The starting design was a 126-residue nanobody that sat against a largely helical face of its target, a YdhG-like domain-containing protein from a Gracilibacteria bacterium. All structures and binding outcomes described here were computed, and none was measured.

Target sequence: MQTPQTIQDYISQFPQDIQIILENIKKLISETNPQLTQSINYGIPTFKHKGKNFVHFGAFKDHIGFFPGPKTIEKFKSDLQDFKISKGTIQFSLDKKIPYDLIQKIVDYKNKEEAK

Starting nanobody: QVQLVESGGGLVQAGDSLRLSCAASGRTSSIYLVAWFRQAPGKEREFVAAILWSGGTTYYADSVRGRFTISKDNAKNTVNLRMNSLKSEDTAIYYCAAVPSRYINSLSKTSEYDYWGQGTQVTVSS

Structure prediction before any mutation:
């Protein structure tokens, strides 16, 4: 498959344990706000709110990449001490449990900030 | 709060087909995913197939892909495993397992499944 057209197409290209992790993250985000729309941007799953990028996520060789943006990462800095982070990106290692509760907190926060 | 009951096991010849059913009862609206596992004598339980309770996305172990089909009957709250082209290495106790509305990291880790049935024996003679 060249460039996936949908988040489901993106997910389907991975091994099944990666697929279930990506499905969990997709479900978690979509349930936070029914007005979020799905797309593929930069070759990875993207949720948008009113046409603007909300979050991105994707699977990489040894981690899940989660992209909530630099302002959100700065807000959660104390909760992210055990994770590899960069300016807009958090890495969740695949050899550890994916922290779904933390991802939910971040998505909830970002959804709240978008409503301001 | 979820109870699972397997049925449909038996003795068959190699190359035959068999259909297992997993009847779910109780708070079935809380189910996220149902899986079949199997355990051959002297071995650990291994993942066979799974289906998302809503949406119906399916997953298969490589050893059964193309031969087994997992499906859900919404009217009966049952998850079925149709097993075609059975081989002697498919001989095992087959277990139905369920995960409630919580997220999992691995389809194959038995510790991630909250509810288990009692199992049904499948024996494939060569």
């Amino acid at each position: 498959m060249q460039t996936p057209q949908t988040i489901q197409d993106y997910i389907s290209q991975f091994p099944q344990d990666i697929q279930i992790i990506l499905e969990n993250i997709k479900k978690l985000i979509s349930e936070t706000n029914p007005q979020l729309t799905q797309s593929i941007n930069y070759g990875i799953p993207t949720f948008k709110h009113k046409g603007k990028n909300f979050v991105h996520f994707g699977a990489f060789k040894d981690h899940i990449g989660f992209f909530p943006g630099p302002k959100t990462i700065e807000k959660f800095k104390s909760d992210l001490q055990d994770f590899k982070i960069s300016k807009g990106t958090i890495q969740f290692s695949l050899d550890k449990k994916i922290p779904y509760d933390l991802i939910q907190k971040i998505v909830d926060y970002k959804n709240k900030e978008e409503a301001k | 709060q979820v109870q699972l009951v397997e049925s449909g096991g038996g003795l068959v010849q190699a190359g035959d087909s068999l259909r297992l059913s997993c009847a779910a009862s109780g708070r079935t609206s809380s189910i996220y995913l149902v899986a079949w596992f199997r355990q051959a004598p002297g071995k650990e339980r291994e993942f066979v197939a799974a289906i998302l309770w809503s949406g119906g996305t399916t997953y298969y172990a490589d050893s059964v892909r193309g031969r087994f089909t997992i499906s859900k009957d919404n009217a009966k709250n049952t998850v079925n495993l149709r097993m075609n082209s059975l081989k002697s290495e498919d001989t095992a106790i087959y277990y139905c397992a369920a995960v409630p509305s919580r997220y999992i990291n691995s389809l194959s880790k038995t510790s991630e499944y909250d509810y288990w049935g009692q199992g049904t024996q499948v024996t494939v003679s060569s």

Residues are numbered sequentially along each chain, not by an antibody scheme. The binder's CDR3 supplied much of the interface. Its Tyr103 lay against target Asn24, Lys27, Leu28 and Tyr100, while Ile104 through Leu107 reached target Gln16, Asp17, Ile20, Asn24, Lys97, Ile98 and Tyr100. In CDR1, Tyr32 hydrogen-bonded to target Asn24 and touched Lys27. In CDR2, Tyr59 covered target Gln16, Gln19 and Ile20, and the backbone of framework Tyr60 bonded to that same Gln16. Each round made replacements in the best binder so far, called the parent.

Round 1 changed asparagine 105 to aspartate, and the modelled interaction got stronger. The asparagine had rested on target Lys97 and Ile98 and hydrogen-bonded to Tyr100. Aspartate kept the Ile98 and Tyr100 contacts, traded Lys97 for Ile21 and added a hydrogen bond to the Ile98 backbone. A carboxylate is a good acceptor, which may explain the gain. Binder Leu52 also met target Glu23, although binder Tyr103 and Ile104 lost some contacts. Asp105 was carried forward.

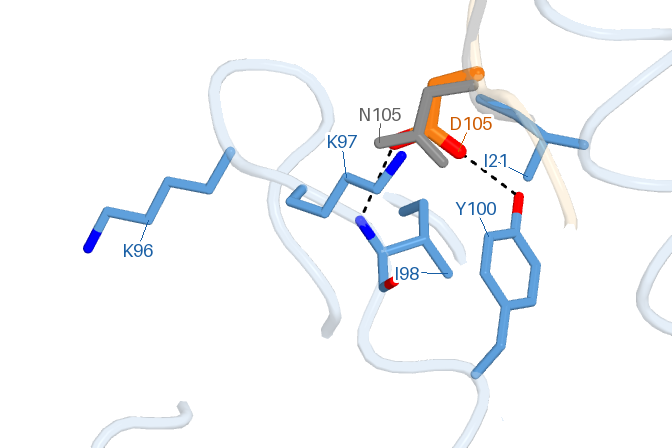
Asparagine 105 to aspartate near target Ile21, Lys97, Ile98 and Tyr100, with the old side chain gray, the new one orange and target residues blue. Dashes in these pictures mark polar contacts in a single prediction; some don't hold up in repeat predictions, and the text doesn't count them.

Round 2 changed tyrosine 59 to serine, giving a far poorer predicted binder. The ring had covered target Gln19 and Ile20, and the model could not place the variant reliably. This parent probably depended on having a large side chain over that patch.

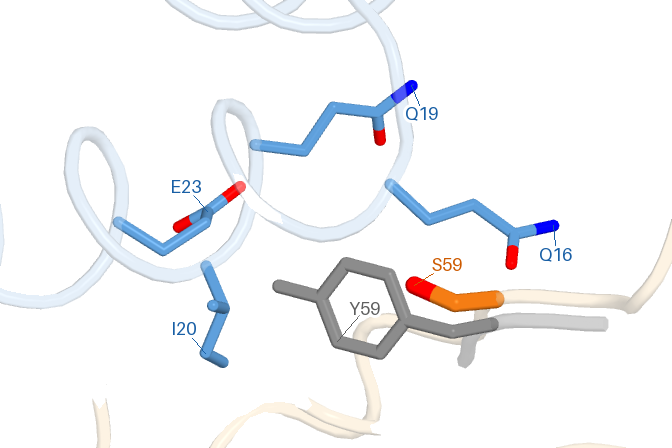
Tyrosine 59 to serine, with target Gln16, Gln19, Ile20 and Glu23.

In round 3, tyrosine 103 to leucine made the design less likely to bind, by the model. Leucine touched the same target residues as tyrosine, Asn24, Leu28 and Tyr100, so the local contacts do not explain the decline. Farther away, binder Leu52 lost touch with target Glu23. The parent was retained.

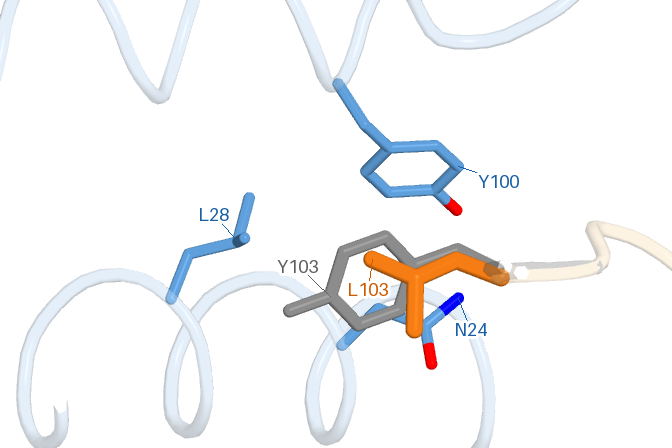
Tyrosine 103 to leucine, beside target Asn24, Leu28 and Tyr100.

Round 4 combined tyrosine 32 to asparagine with serine 106 to tyrosine, and the pair was expected to hurt. In the parent, Tyr32 hydrogen-bonded to target Asn24 and leaned on Lys27, while binder Ser106 bonded to target Asp17. No dependable pose emerged for the variant. Shorter reach at 32, added bulk at 106, or both could have been responsible.

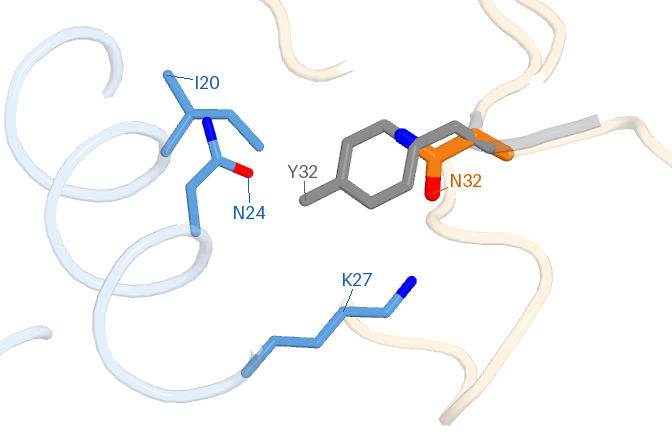
Tyrosine 32 to asparagine, with target Ile20, Asn24 and Lys27.

Round 5 paired aspartate 105 to threonine with leucine 107 to isoleucine, and the modelled interaction got much weaker. Asp105 had hydrogen-bonded to target Ile98 and Tyr100. Binder Leu107 had lain against target Gln16 and Ile20, with its backbone bonded to Asp17. Both new side chains branch close to the backbone and may have strained the loop, but the variant's placement was uncertain and their effects cannot be separated.

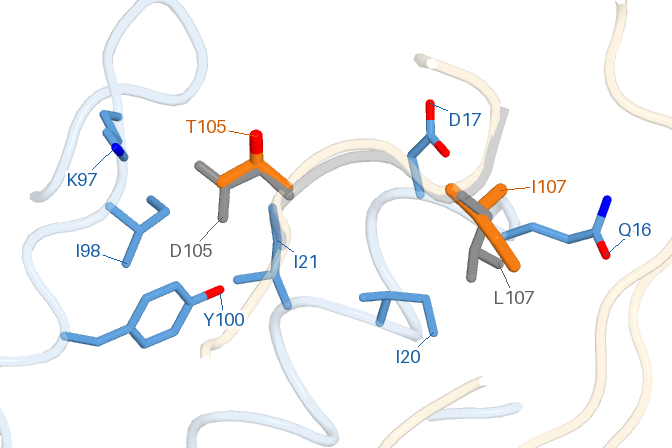
Aspartate 105 to threonine and leucine 107 to isoleucine, with target Gln16, Asp17, Ile20, Ile98 and Tyr100.

With tyrosine 32 to leucine in round 6, the design was expected to be a weaker binder. The model found no convincing pose for it. Leucine is hydrophobic but cannot reproduce tyrosine's hydrogen bond to target Asn24, which suggests that nonpolar bulk near target Lys27 was not enough.

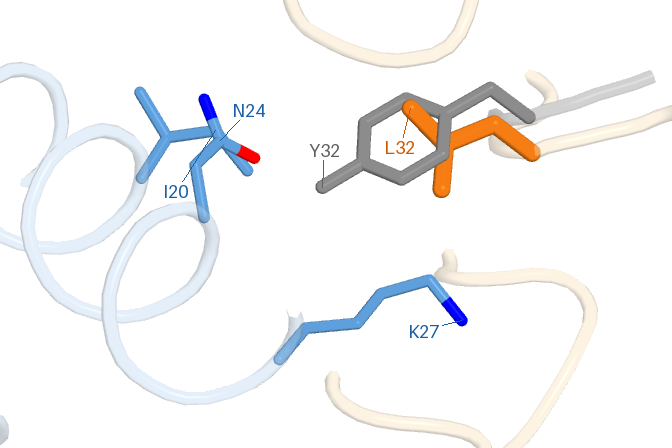
Tyrosine 32 to leucine, near target Ile20, Asn24 and Lys27.

Round 7 changed leucine 52 to tryptophan and tyrosine 59 to serine, producing a far better predicted binder. Leucine had touched only target Glu23, whereas the broad indole spread across Gln19, Ile20 and Glu23. Binder Ser59 gave up the tyrosine's packing and hydrogen-bonded to target Gln16 and Gln19. The pose shifted, letting binder Tyr32 bond to the backbone of target Glu23 and Asn24, and the backbone of binder Gly55 bond to target Gln8. Binder Asp105 lost its contacts with target Ile21 and Ile98.

Ser59 alone had fared badly on the same parent, so tryptophan made the difference, plausibly by taking over the patch that the tyrosine had covered. Tryptophan was not tried alone, which leaves the serine's own contribution open. Both replacements entered the parent.

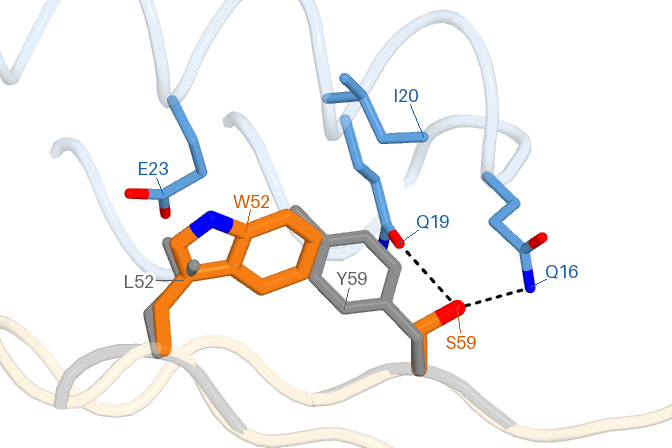
Leucine 52 to tryptophan and tyrosine 59 to serine at target Gln16, Gln19, Ile20 and Glu23, with the old binder laid onto the new pose.

In round 8, glycine 56 to leucine together with serine 59 to valine made binding much less likely, by the model. The glycine's backbone hydrogen bond to target Gln8 gave way to simple packing. Valine touched target Gln16 but could not keep serine's bonds to Gln16 and Gln19. Binder Thr57 gained packing against target Glu23, but binder Trp52, Gly55 and Ser101 lost contacts with target Gln19, Gln8 and Lys27, respectively. These glutamines seem to favor polar partners, though neither replacement can be blamed alone.

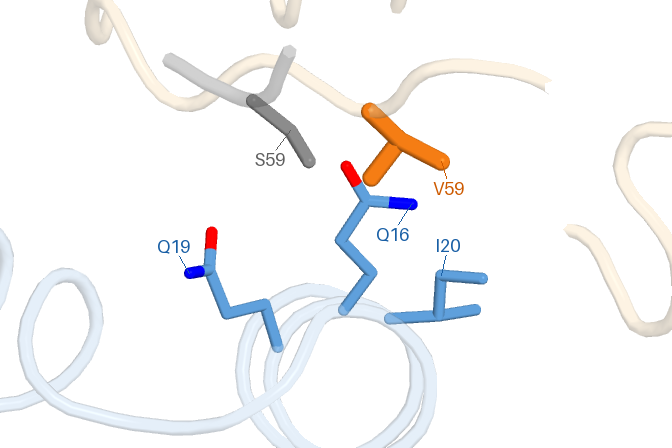
Serine 59 to valine, with target Gln16, Gln19 and Ile20.

Round 9 changed threonine 57 to asparagine, which was expected to hurt considerably. Asparagine kept threonine's hydrogen bond to target Glu23, added bonds to Gln8 and packed against both. However, binder Gly56 lost its own bond to target Gln8, binder Trp52 left target Gln19, and binder Ser101 lost its bond to target Lys27. The local gains apparently came at the expense of the wider interface.

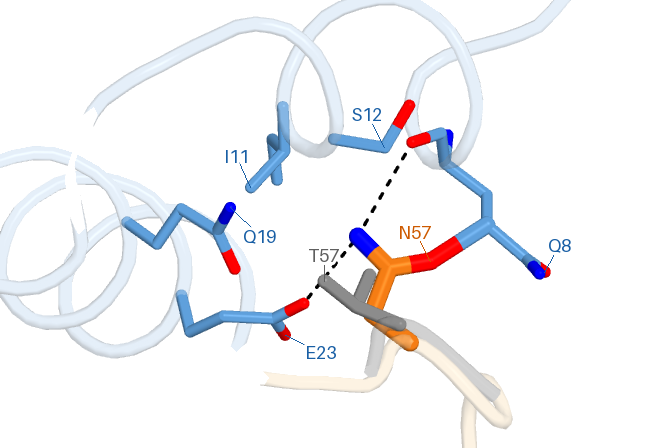
Threonine 57 to asparagine, among target Gln8, Ile11, Ser12, Gln19 and Glu23.

Round 10 brought serine 54 to glutamine and isoleucine 104 to asparagine, and the result was a far poorer predicted binder. Ser54 had only grazed target Lys26, while the backbone of binder Ile104 had bonded to target Asn24. Asparagine could in principle keep a backbone bond, and without a trustworthy pose for the variant, the cause remained unclear.

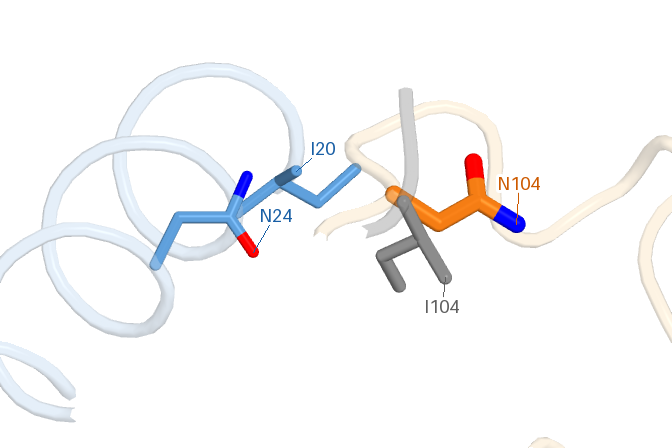
Isoleucine 104 to asparagine near target Ile20 and Asn24, with the variant laid onto the earlier design's pose.

After arginine 102 to glutamate in round 11, the modelled interaction got much weaker. Both side chains made only glancing contact with target Lys27, but the neighboring binder Ser101 lost its hydrogen bonds to target Lys27 and Glu31. Reversing the charge may have disturbed the loop or repelled that glutamate, so a nearby lysine did not by itself make an acid suitable.

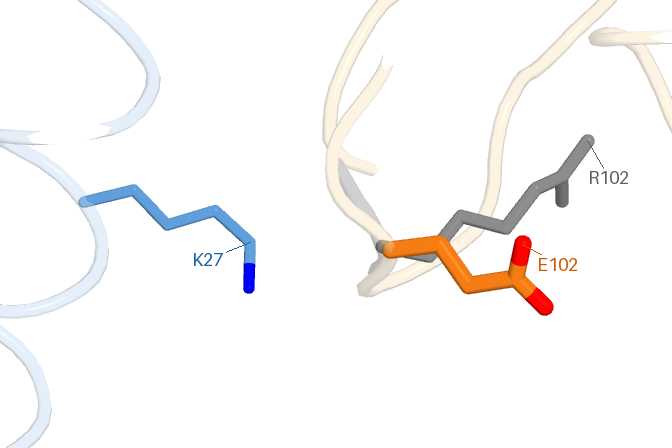
Arginine 102 to glutamate, beside target Lys27.

Round 12 changed glycine 55 to aspartate, and the design was expected to be a much weaker binder. Glycine's backbone bond to target Gln8 was exchanged for a salt bridge to Lys27, which left the new carboxylate close to the target's negatively charged Glu23. The pose moved, and despite new contacts from binder Tyr60, Ile104 and Asp105, Tyr32 lost its bonds to the target backbone and its packing on target Lys27. Repulsion and displacement probably outweighed the salt bridge.

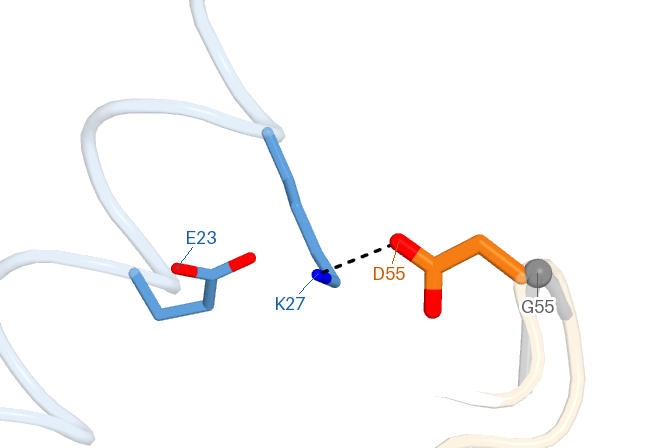
Glycine 55 to aspartate near target Glu23 and Lys27, with the old binder laid onto the new pose.

Round 13 changed tyrosine 103 to leucine, now alongside Trp52 and Ser59, and yielded a better predicted binder. Both side chains lay against target Asn24, Lys27, Leu28 and Tyr100, so the contacts alone do not explain the gain. The same replacement had been unfavorable in round 3, and the pose adopted in round 7 may have suited a smaller hydrophobic group. Leu103 joined the parent.

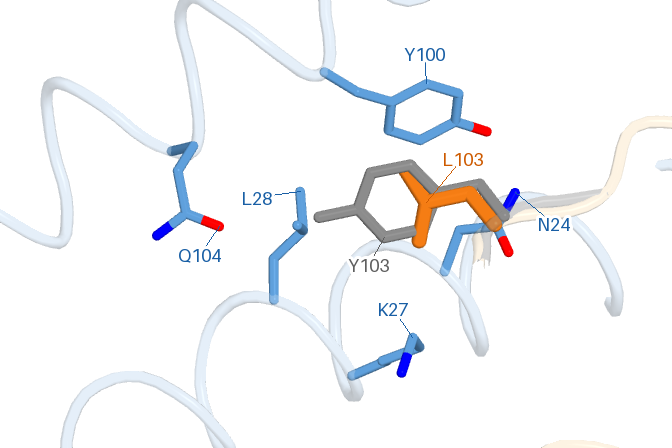
Tyrosine 103 to leucine, among target Asn24, Lys27, Leu28, Tyr100 and Gln104.

In round 14, tyrosine 32 to glutamine weakened the modelled interaction. Tyrosine had hydrogen-bonded to target Asn24 and to the backbone of Glu23 and Asn24, while resting against Glu23 and Lys27. Glutamine kept only the Lys27 contact, and new packing of binder Ile104 on target Ile20 did not compensate. As with asparagine and leucine here, what was missing was probably a rigid ring with a polar tip.

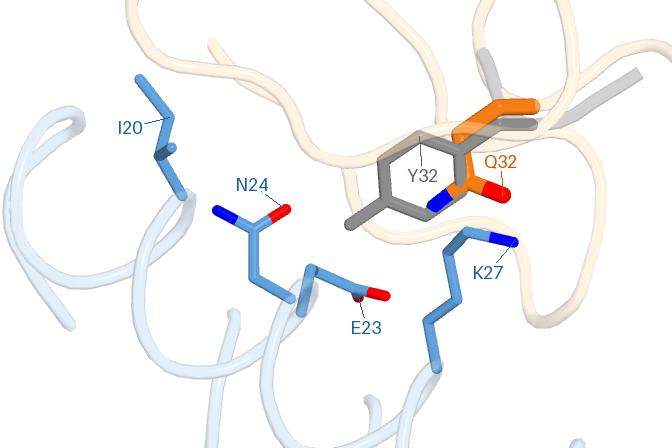
Tyrosine 32 to glutamine, with target Ile20, Glu23, Asn24 and Lys27.

Round 15 changed leucine 103 to tryptophan, leaving the design less likely to bind, by the model. Tryptophan still met target Asn24, Leu28 and Tyr100 but not Lys27, and binder Trp52 and Ser59 both lost contacts with target Gln19. The larger ring may have nudged the binder enough to loosen CDR2.

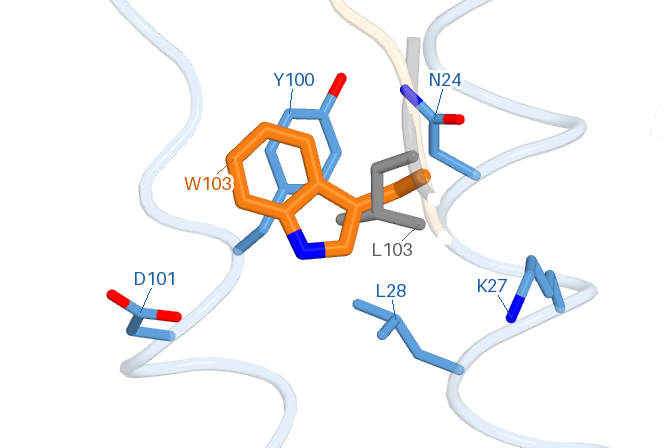
Leucine 103 to tryptophan, among target Asn24, Lys27, Leu28, Tyr100 and Asp101.

Serine 106 to proline, in round 16, was expected to hurt badly. Serine had only brushed target Ile20, and proline hardly reached target Met1. The losses came elsewhere, as binder Trp52 left target Gln19 and binder Ser101 lost its bonds to target Lys27 and Glu31. Proline restricts the backbone and removes its amide hydrogen, so it may have reshaped CDR3.

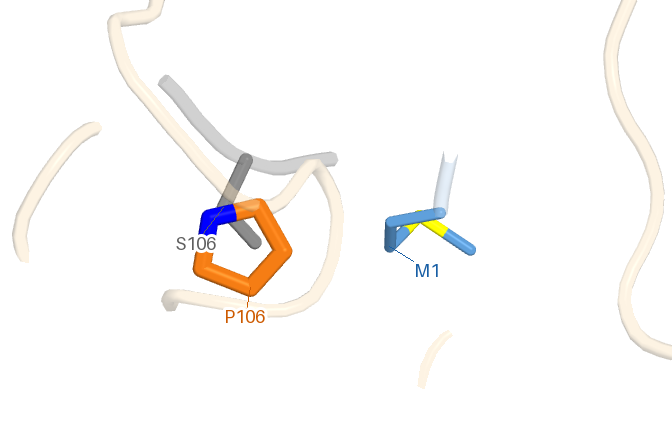
Serine 106 to proline near target Met1, with the old binder laid onto the new pose.

Round 17 changed aspartate 105 to methionine, and the modelled interaction stayed about the same. In this parent, aspartate only skimmed target Ile20, and methionine's packing against target Tyr100 brought no clear benefit. The position seems to have mattered less once the pose had shifted, and Asp105 stayed.

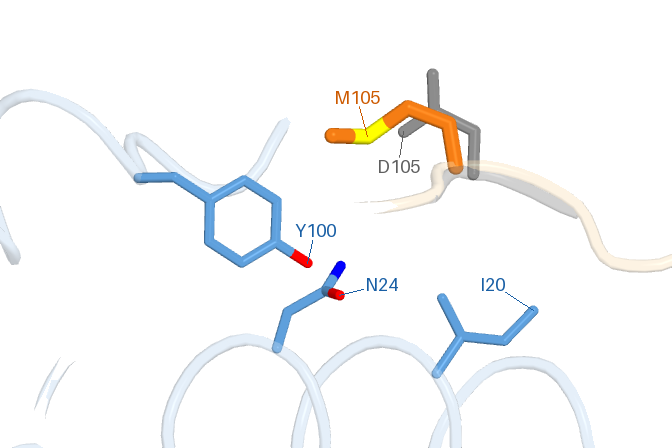
Aspartate 105 to methionine, with target Ile20, Asn24 and Tyr100.

The best design overall came from round 13. It carried leucine 52 to tryptophan, tyrosine 59 to serine, tyrosine 103 to leucine and asparagine 105 to aspartate. It was a far better predicted binder than the start, and its interface was modelled with confidence.

Final nanobody: QVQLVESGGGLVQAGDSLRLSCAASGRTSSIYLVAWFRQAPGKEREFVAAIWWSGGTTSYADSVRGRFTISKDNAKNTVNLRMNSLKSEDTAIYYCAAVPSRLIDSLSKTSEYDYWGQGTQVTVSS

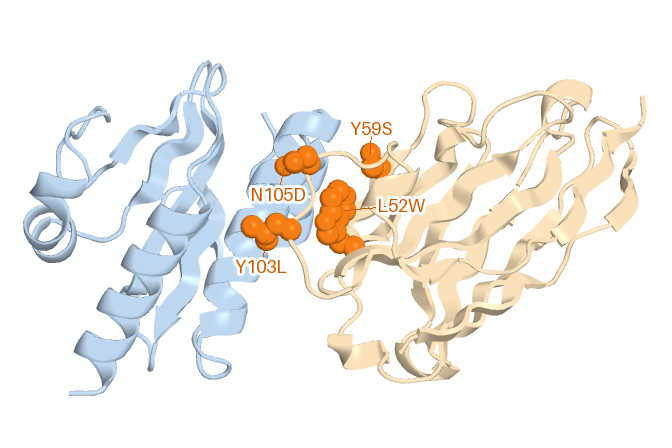
The whole final complex, with the target pale blue, the binder pale orange and the side chains that differ from the start as orange spheres.

The predictions favored a binder that covered the target's helical face from Gln16 to Glu31 with hydrophobic side chains bordered by hydrogen bonds. Tryptophan at binder position 52 spanned target Gln19, Ile20 and Glu23, and with it in place, a small polar serine at 59 served target Gln16 and Gln19. Position 32 favored tyrosine, which offered both packing and hydrogen bonding around target Glu23, Asn24 and Lys27. In this pose, position 103 favored leucine over either aromatic tried against target Leu28 and Tyr100, while binder Leu107 covered target Gln16 and Ile20.

The supporting hydrogen bonds ran from the backbones of binder Gly55 and Gly56 to target Gln8, of Ser54 to target Lys26 and of Ile104 to target Asn24. Binder Thr57 bonded to target Glu23, and binder Ser101 to target Lys27 and Glu31. Position 105 accepted either aspartate or methionine.

The predictions argued against removing the ring at 59 without supplying one at 52, enlarging residues in the 55 to 57 turn, placing an acid at 55 or 102, and putting proline at 106. They favored keeping the whole network intact over adding a contact at one spot, and a preference found in one pose did not always hold in another.